# Tuning a helical minibinder against a TonB domain

The target is a TonB C-terminal domain-containing protein from Bacteroidales, possibly a single domain of it.

Target sequence: MVVEVLNVVEDNVNLEQQDILSSEDNLKSAQNLTYAPPVAIEEEEESEQQIFTVVEKMPEFPGGQAALLKFLATSIKYPVIAQENGIQGRVTVSFVVNKDGSVVDAEVVRGVDPSLDKEALRVVGIMPKWSPGEQRGKPVRVKYTVPVTFRLQ

The site spans a loop, the helix that follows it and neighboring strands, mixing hydrophobic side chains with charged ones. The binder has 66 residues and meets this surface with two helices and a loop.

Starting binder: QEISIEEFFREYEEAYREFRRLLAELIRRGREEEAEYFYYLLMNYGWQNLEYLKYLVKRMRRALRR

Predicted structure:
């Protein structure tokens, strides 16, 4: 199983580098997220609700990226209906890793099929706690995105 | 070229660790938009793709020399 996943990945090495995304568009969005006035009063409760997308220390699955990849490969139960109908694809799931590492707010942001989407959400929902993301040395909430690949052999 | 499953995960983890270090450096320098772009590339093209991840690391190193 894991060996075949590696072979699939290598078959997709032909993906070309594309500079499709403009970094400047993200800058406008980031600036709009900073509504706080330049006031010396610090409101800790408001900062606890802020969700980051990229931070100095990104959240990390226990055991690192390799462990995350193994977890996804071993936890997926290919829905029988999708398997019987030859349905495959890559479901993109976002979720929030909280300051304590808990995984919440899982959402399919790019779906393939209802059965695959439901299974991807189930797998994200059984994740252990992550190491939380950190910005300036403080744990923060980070929105993390994971592609969950369903490939028939 | 064939590699064992253990060798793949070892190399992927090594490359990913370097990716994280470079991402953090971009952010520390105030280059968050570039960091978001490289993160996007990882998620769309570098997921389970060791060769592309190594390529991203090289691009990030080049970007940081500027």
């Amino acid at each position: 199983m894991v060996v075949e996943v590696l072979n699939v990945v290598e078959d997709n090495v032909n993906l070309e580098q594309q500079d499709i995304l403009s970094s400047e568009d993200n800058l406008k969005s980031a600036q709009n997220l900073t509504y706080a006035p330049p006031v010396a009063i610090e409101e800790e409760e408001e900062s606890e609700q802020q969700i980051f997308t990229v931070v100095e220390k990104m959240p990390e699955f226990p055991g690192g990226q390799a462990a995350l990849l193994k977890f996804l490969a071993t936890s997926i139960k290919y829905p029988v209906i999708a398997q019987e109908n030859g349905i495959q694809g890559r479901v993109t799931v976002s979720f929030v890793v909280n300051k304590d590492g808990s995984v919440v707010d899982a959402e399919v942001v790019r779906g393939v099929d209802p059965s695959l989407d439901k299974e991807a959400l189930r797998v994200v929902g059984i994740m252990p706690k992550w190491s939380p993301g950190e910005q300036r040395g403080k744990p923060v909430r980070v929105k993390y995105t994971v592609p969950v690949t369903f490939r028939l052999q | 070229q064939e590699i064992s499953i253990e060798e793949f995960f070892r190399e992927y983890e090594e490359a990913y660790r370097e990716f994280r270090r470079l991402l953090a450096e971009l952010i520390r320098r105030g280059r968050e938009e570039e960091a978001e772009y490289f993160y996007y590339l990882l998620m769309n093209y570098g997921w389970q793709n060791l060769e592309y991840l190594k390529y991203l690391v090289k691009r990030m190193r080049r970007a940081l020399r500027r």

All structures and binding outcomes here are computer predictions, not measurements. Each design is made from, and compared with, the best one so far, called the template.

## Helix 1 and the target surface

I5E replaces binder Ile5, which rests against target Val3. The modeled complex suggests that binding is about unchanged, and the template stays. The pose shifts, Glu5 finds no lasting partner, and binder Trp47 loses its hydrogen bond to the backbone of target Pro147. The contact made by Ile5 appears dispensable.

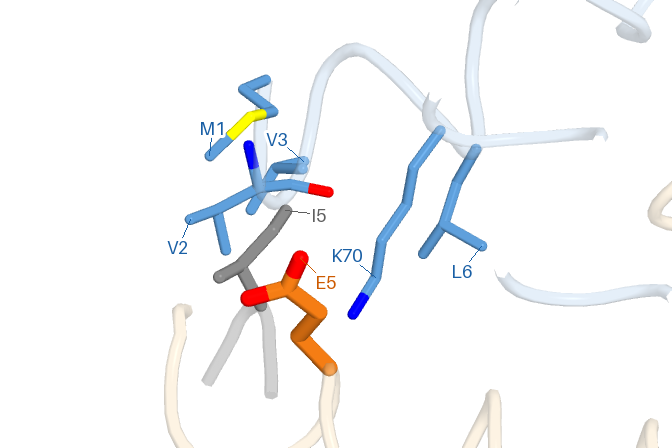
I5E, with the old side chain in gray, the new one in orange, and target residues including Val3, Leu6 and Lys70 in blue. Here and below, any dashes link polar atoms that lie close in one sampled model; the description keeps to bonds found in a majority of the models.

R20Y changes binder Arg20, which hydrogen-bonds to the backbone of target Met58 and lies against target Glu60. Our calculations indicate that it disfavors complex formation. In a shifted pose, Tyr20 touches Met58 without the hydrogen bond, and a new salt bridge from binder Arg17 to target Glu60 does not compensate. A flexible, positive hydrogen-bond donor probably suits this acidic loop better than a ring.

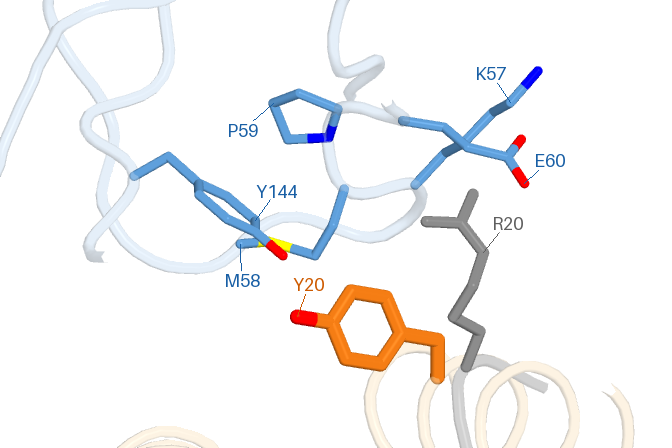
R20Y beside target Lys57, Met58, Pro59 and Glu60.

F8H alters binder Phe8, which has no persistent contact with the target. In silico, it should lower affinity. His8 makes no contact either, but the binder moves and its Glu13 stops packing against target Gln65. The cost seems indirect, perhaps arising from packing within the binder.

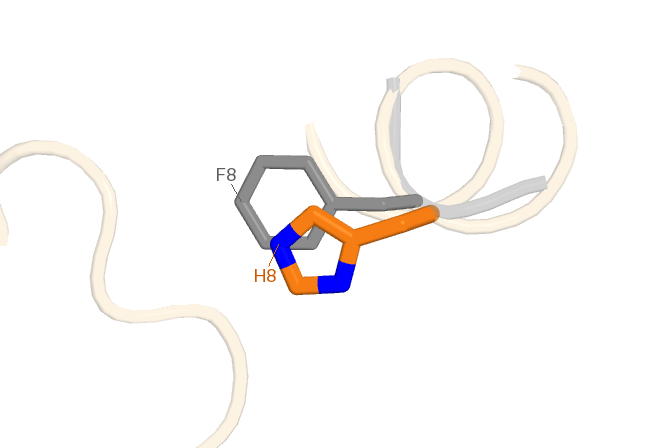
F8H, with the old binder overlaid on the new pose and no target residue near enough to draw.

F9Y adds a hydroxyl to binder Phe9, which sits on Ala66, Leu69 and Lys70 of the target helix. The variant shows a predicted affinity gain and becomes the template. Tyr9 touches the same residues in a shifted pose. A polar-tipped ring may suit a hydrophobic patch bordered by lysine, though no new contact explains the gain.

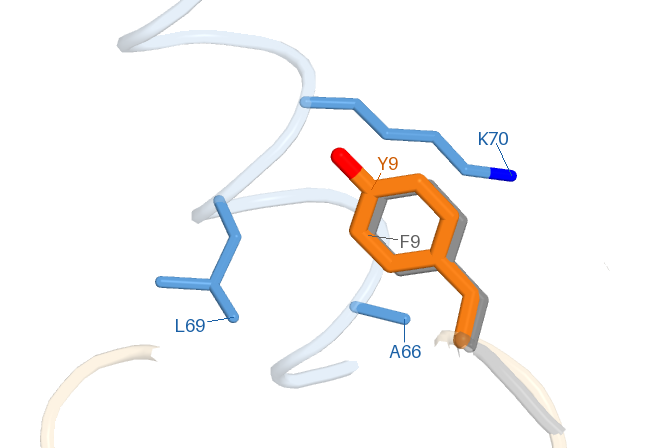
F9Y against target Ala66, Leu69 and Lys70, with the old binder overlaid on the new pose.

## Helix 2 and both ends of the site

E33L makes binder Glu33, which has no regular target partner, hydrophobic. The modeled complex suggests no real change in binding, so the mutation is not kept. The pose moves, but Leu33 also stays unengaged, which probably explains the indifference.

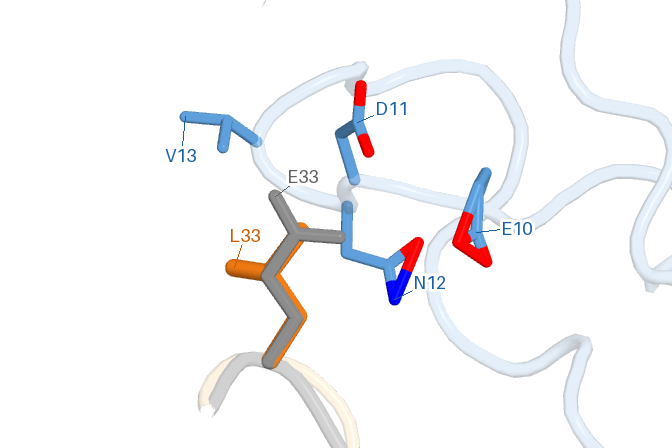
E33L near target Glu10, Asp11, Asn12 and Val13, with the old binder overlaid on the new pose.

N44H replaces binder Asn44, whose backbone hydrogen-bonds to target Arg90. Our calculations indicate a neutral effect on complex formation, and the template stands. His44 keeps that bond, and binder Met43 gains packing against target Val146 and Pro147. A main-chain bond plausibly depends little on the side chain.

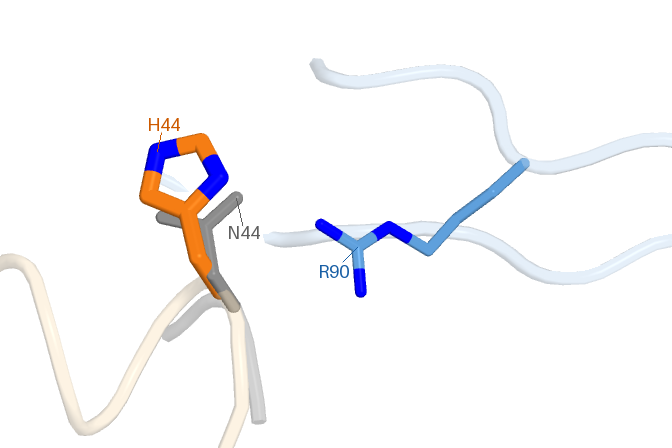
N44H beside target Arg90.

Y9D+E36R changes binder Tyr9, on target Ala66, Leu69 and Lys70, and binder Glu36, which hydrogen-bonds to target Thr53 and touches target Val54. In silico, the pair should lower affinity sharply. The binder can no longer be placed reliably, so new contacts are unknown. Trading a ring for a short acid and reversing a charge could each be responsible.

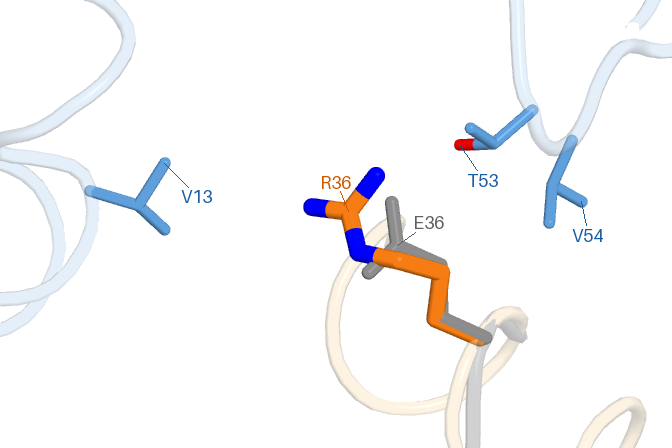
E36R near target Val13, Thr53 and Val54, with the variant overlaid on the earlier pose.

## Helix 1 along the target loop and helix

L23H replaces binder Leu23, which leans on target Val54. The variant shows a predicted affinity loss. His23 meets target Met58 instead, the pose shifts, and binder Glu36 loses its hydrogen bond to target Thr53. Despite added packing on target Tyr144 elsewhere, a polar ring seems a poor fit for this hydrophobic stretch.

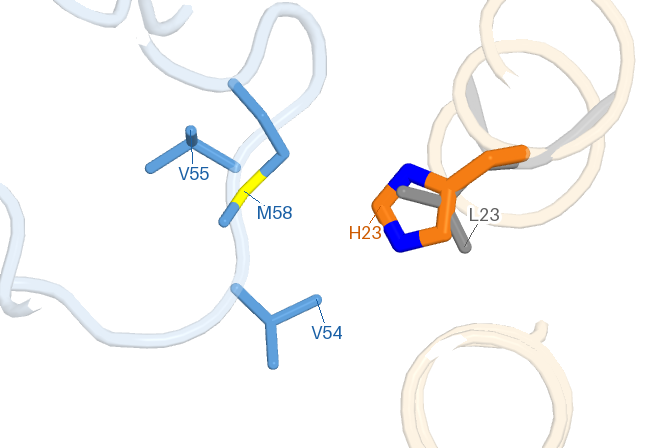
L23H among target Val54, Val55 and Met58.

Y12H changes binder Tyr12, which lies across target Gln65 and Leu69. The modeled complex suggests looser binding. His12 reaches both residues, but the binder shifts and its Gln48 leaves target Leu69. The smaller, more polar ring probably covers that leucine less well.

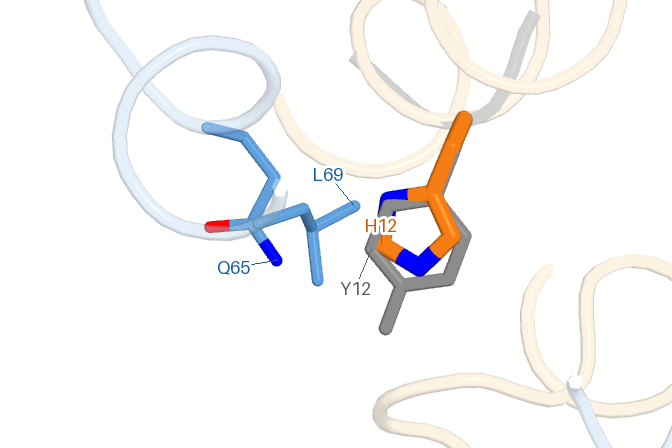
Y12H against target Gln65 and Leu69, with the old binder overlaid on the new pose.

I27V shortens binder Ile27, which contacts target Val54, Val55 and Glu56. Our calculations indicate that it favors complex formation, and it joins F9Y in the template. Val27 keeps the same partners, while binder Tyr39 gains contact with target Tyr144. A smaller hydrophobic side chain may let the helices settle more comfortably.

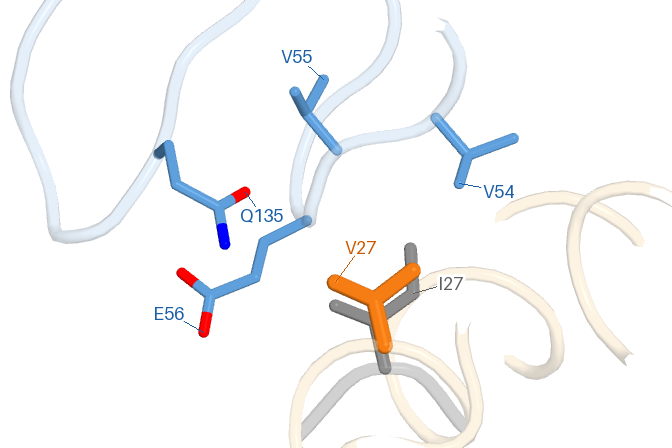
I27V beside target Val54, Val55, Glu56 and Gln135.

Y12F+E13K alters binder Tyr12, on target Gln65 and Leu69, and binder Glu13, which sits near target Glu60 and hydrogen-bonds to the target backbone at Gln65 and Ala66. In silico, affinity should fall steeply. Phe12 preserves the ring's contacts, whereas Lys13 engages nothing consistently. Glutamate suits the exposed backbone amides at the start of a helix, so its removal is the likelier cause, even though it relieves a like-charge pairing. Neither mutation is tested alone.

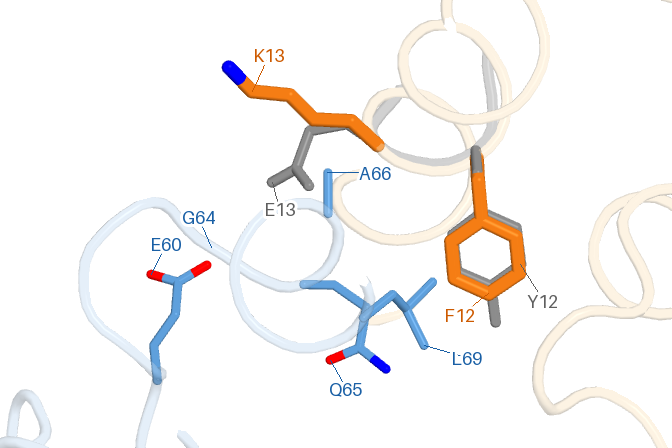
Y12F+E13K with target Glu60, Gly64, Gln65, Ala66 and Leu69.

R17W+V27N changes binder Arg17, which has no lasting target contact, and binder Val27, on target Val54, Val55 and Glu56. The variant shows a large predicted affinity loss. No dependable pose emerges. A polar amide facing the target's valines is a plausible cause, but the bulky tryptophan cannot be excluded.

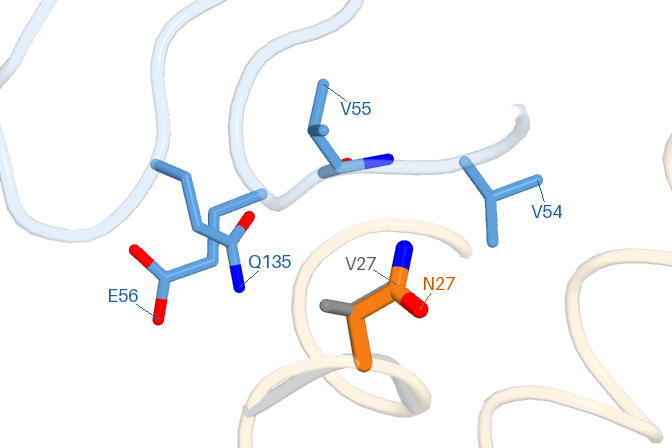
V27N near target Val54, Val55 and Glu56, with the variant overlaid on the earlier pose.

Y12D+V27T replaces binder Tyr12, on target Gln65 and Leu69, and binder Val27, on the target loop from Val54 to Glu56. The modeled complex suggests much looser binding. Asp12 only grazes its partners, Thr27 loses target Val54, and binder hydrogen bonds to target Gln65 and Arg90 disappear. Both mutations remove hydrophobic surface, and both may contribute.

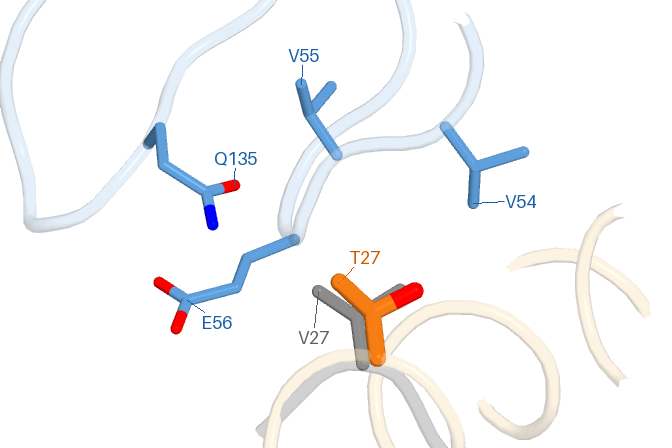
V27T beside target Val54, Val55, Glu56 and Gln135.

## The center of the site and its charged rim

Y16M+N44T changes binder Tyr16 in helix 1, which hydrogen-bonds to target Gln65 and Tyr144, and binder Asn44, backbone-bonded to target Arg90. Our calculations indicate that the pair disfavors complex formation. Met16 touches Gln65 but makes neither hydrogen bond, while Thr44 retains the backbone bond. This points tentatively to position 16, and a new salt bridge between binder Arg20 and target Glu60 does not offset the loss.

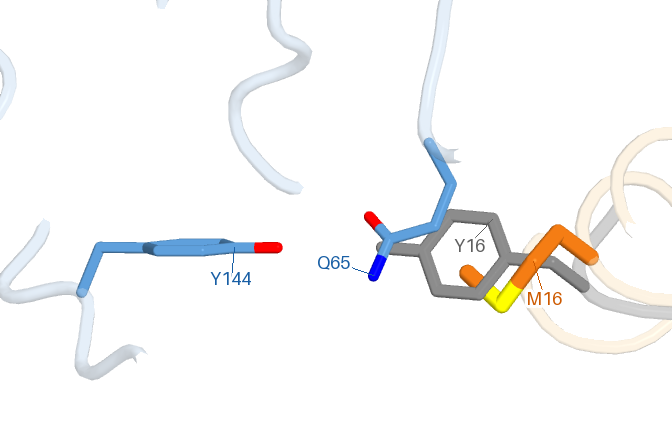
Y16M with target Gln65 and Tyr144.

Y16H+L23V replaces binder Tyr16, bonded to target Gln65 and Tyr144, and binder Leu23, which in this template touches target Met58. In silico, the pair should raise affinity, and both mutations enter the template. His16 keeps the packing and hydrogen bond with Gln65 but not the bond to Tyr144, and Val23 only brushes the target loop. Binder Arg20 gains a bond to the backbone of target Pro59, and binder Met43 reaches target Thr92. Smaller side chains may ease the fit, though neither can be credited separately.

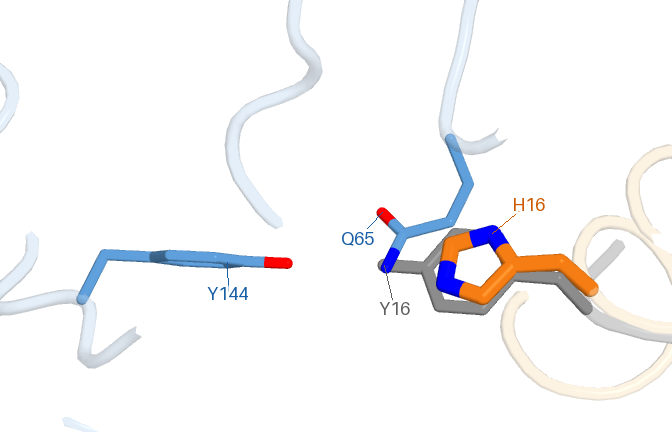
Y16H with target Gln65 and Tyr144.

A24G+N44E changes binder Ala24, against target Glu56, and binder Asn44, whose backbone holds target Arg90. Predicted affinity is about level with the template, which stays. Glu44 keeps the backbone bond and adds a salt bridge to target Arg110, while Gly24 hardly reaches the loop and binder Arg20 loses its bond to target Pro59. Gains and losses may cancel, or all may be small.

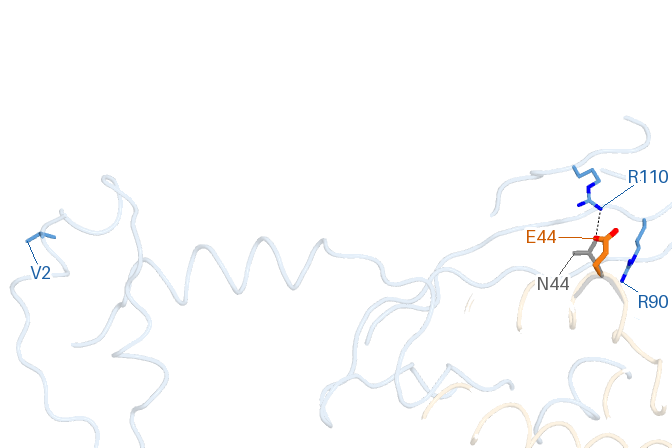
N44E near target Val2, Arg90 and Arg110.

R17Q removes the charge of binder Arg17, a helix 1 residue without a steady target partner. The modeled complex suggests essentially unchanged binding, so arginine remains. Gln17 hydrogen-bonds to target Glu60, while binder Trp47 loses contact with target Leu72. The new bond may add little because water competes for such polar groups.

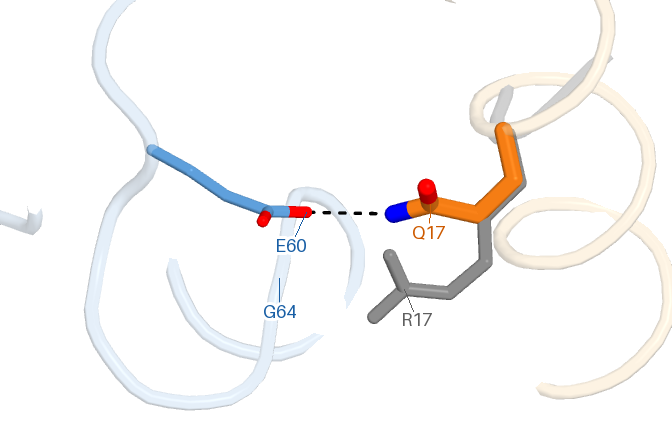
R17Q near target Glu60 and Gly64.

## The interface as a whole

The best design is F9Y+Y16H+L23V+I27V. Its interface is modeled with confidence, and its predicted binding is far better than that of the starting binder.

Final binder: QEISIEEFYREYEEAHREFRRLVAELVRRGREEEAEYFYYLLMNYGWQNLEYLKYLVKRMRRALRR

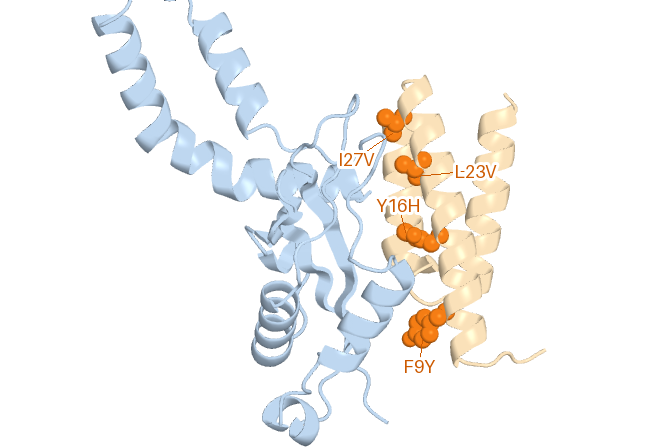
The final complex, with the target in pale blue, the binder in pale orange and the side chains of F9Y+Y16H+L23V+I27V as orange spheres.

Against the target helix around Leu69, the predictions favor large aromatic rings at binder positions 9 and 12, with tyrosine preferred to phenylalanine at 9. They also appear to favor glutamate at 13 to cap that helix, and a ring at 16 that can hydrogen-bond to target Gln65. Along the target loop, they favor arginine at binder position 20 for backbone hydrogen bonds, and compact hydrophobic residues at 27 and possibly 23.

Binder Glu36, Tyr39, Met43 and Trp47 complete the modeled interface, with Trp47 bridging the target's helix and strand, but none is mutated alone. Binder position 44 bonds through its backbone and seems tolerant, and extra polar contacts at the rim bring no clear predicted gain.

The predictions argue against histidine at binder positions 8, 12 and 23 and tyrosine at 20. On the weaker evidence of paired mutations, they also argue against aspartate at 9 or 12, polar residues at 27, and charge reversal at 13 or 36.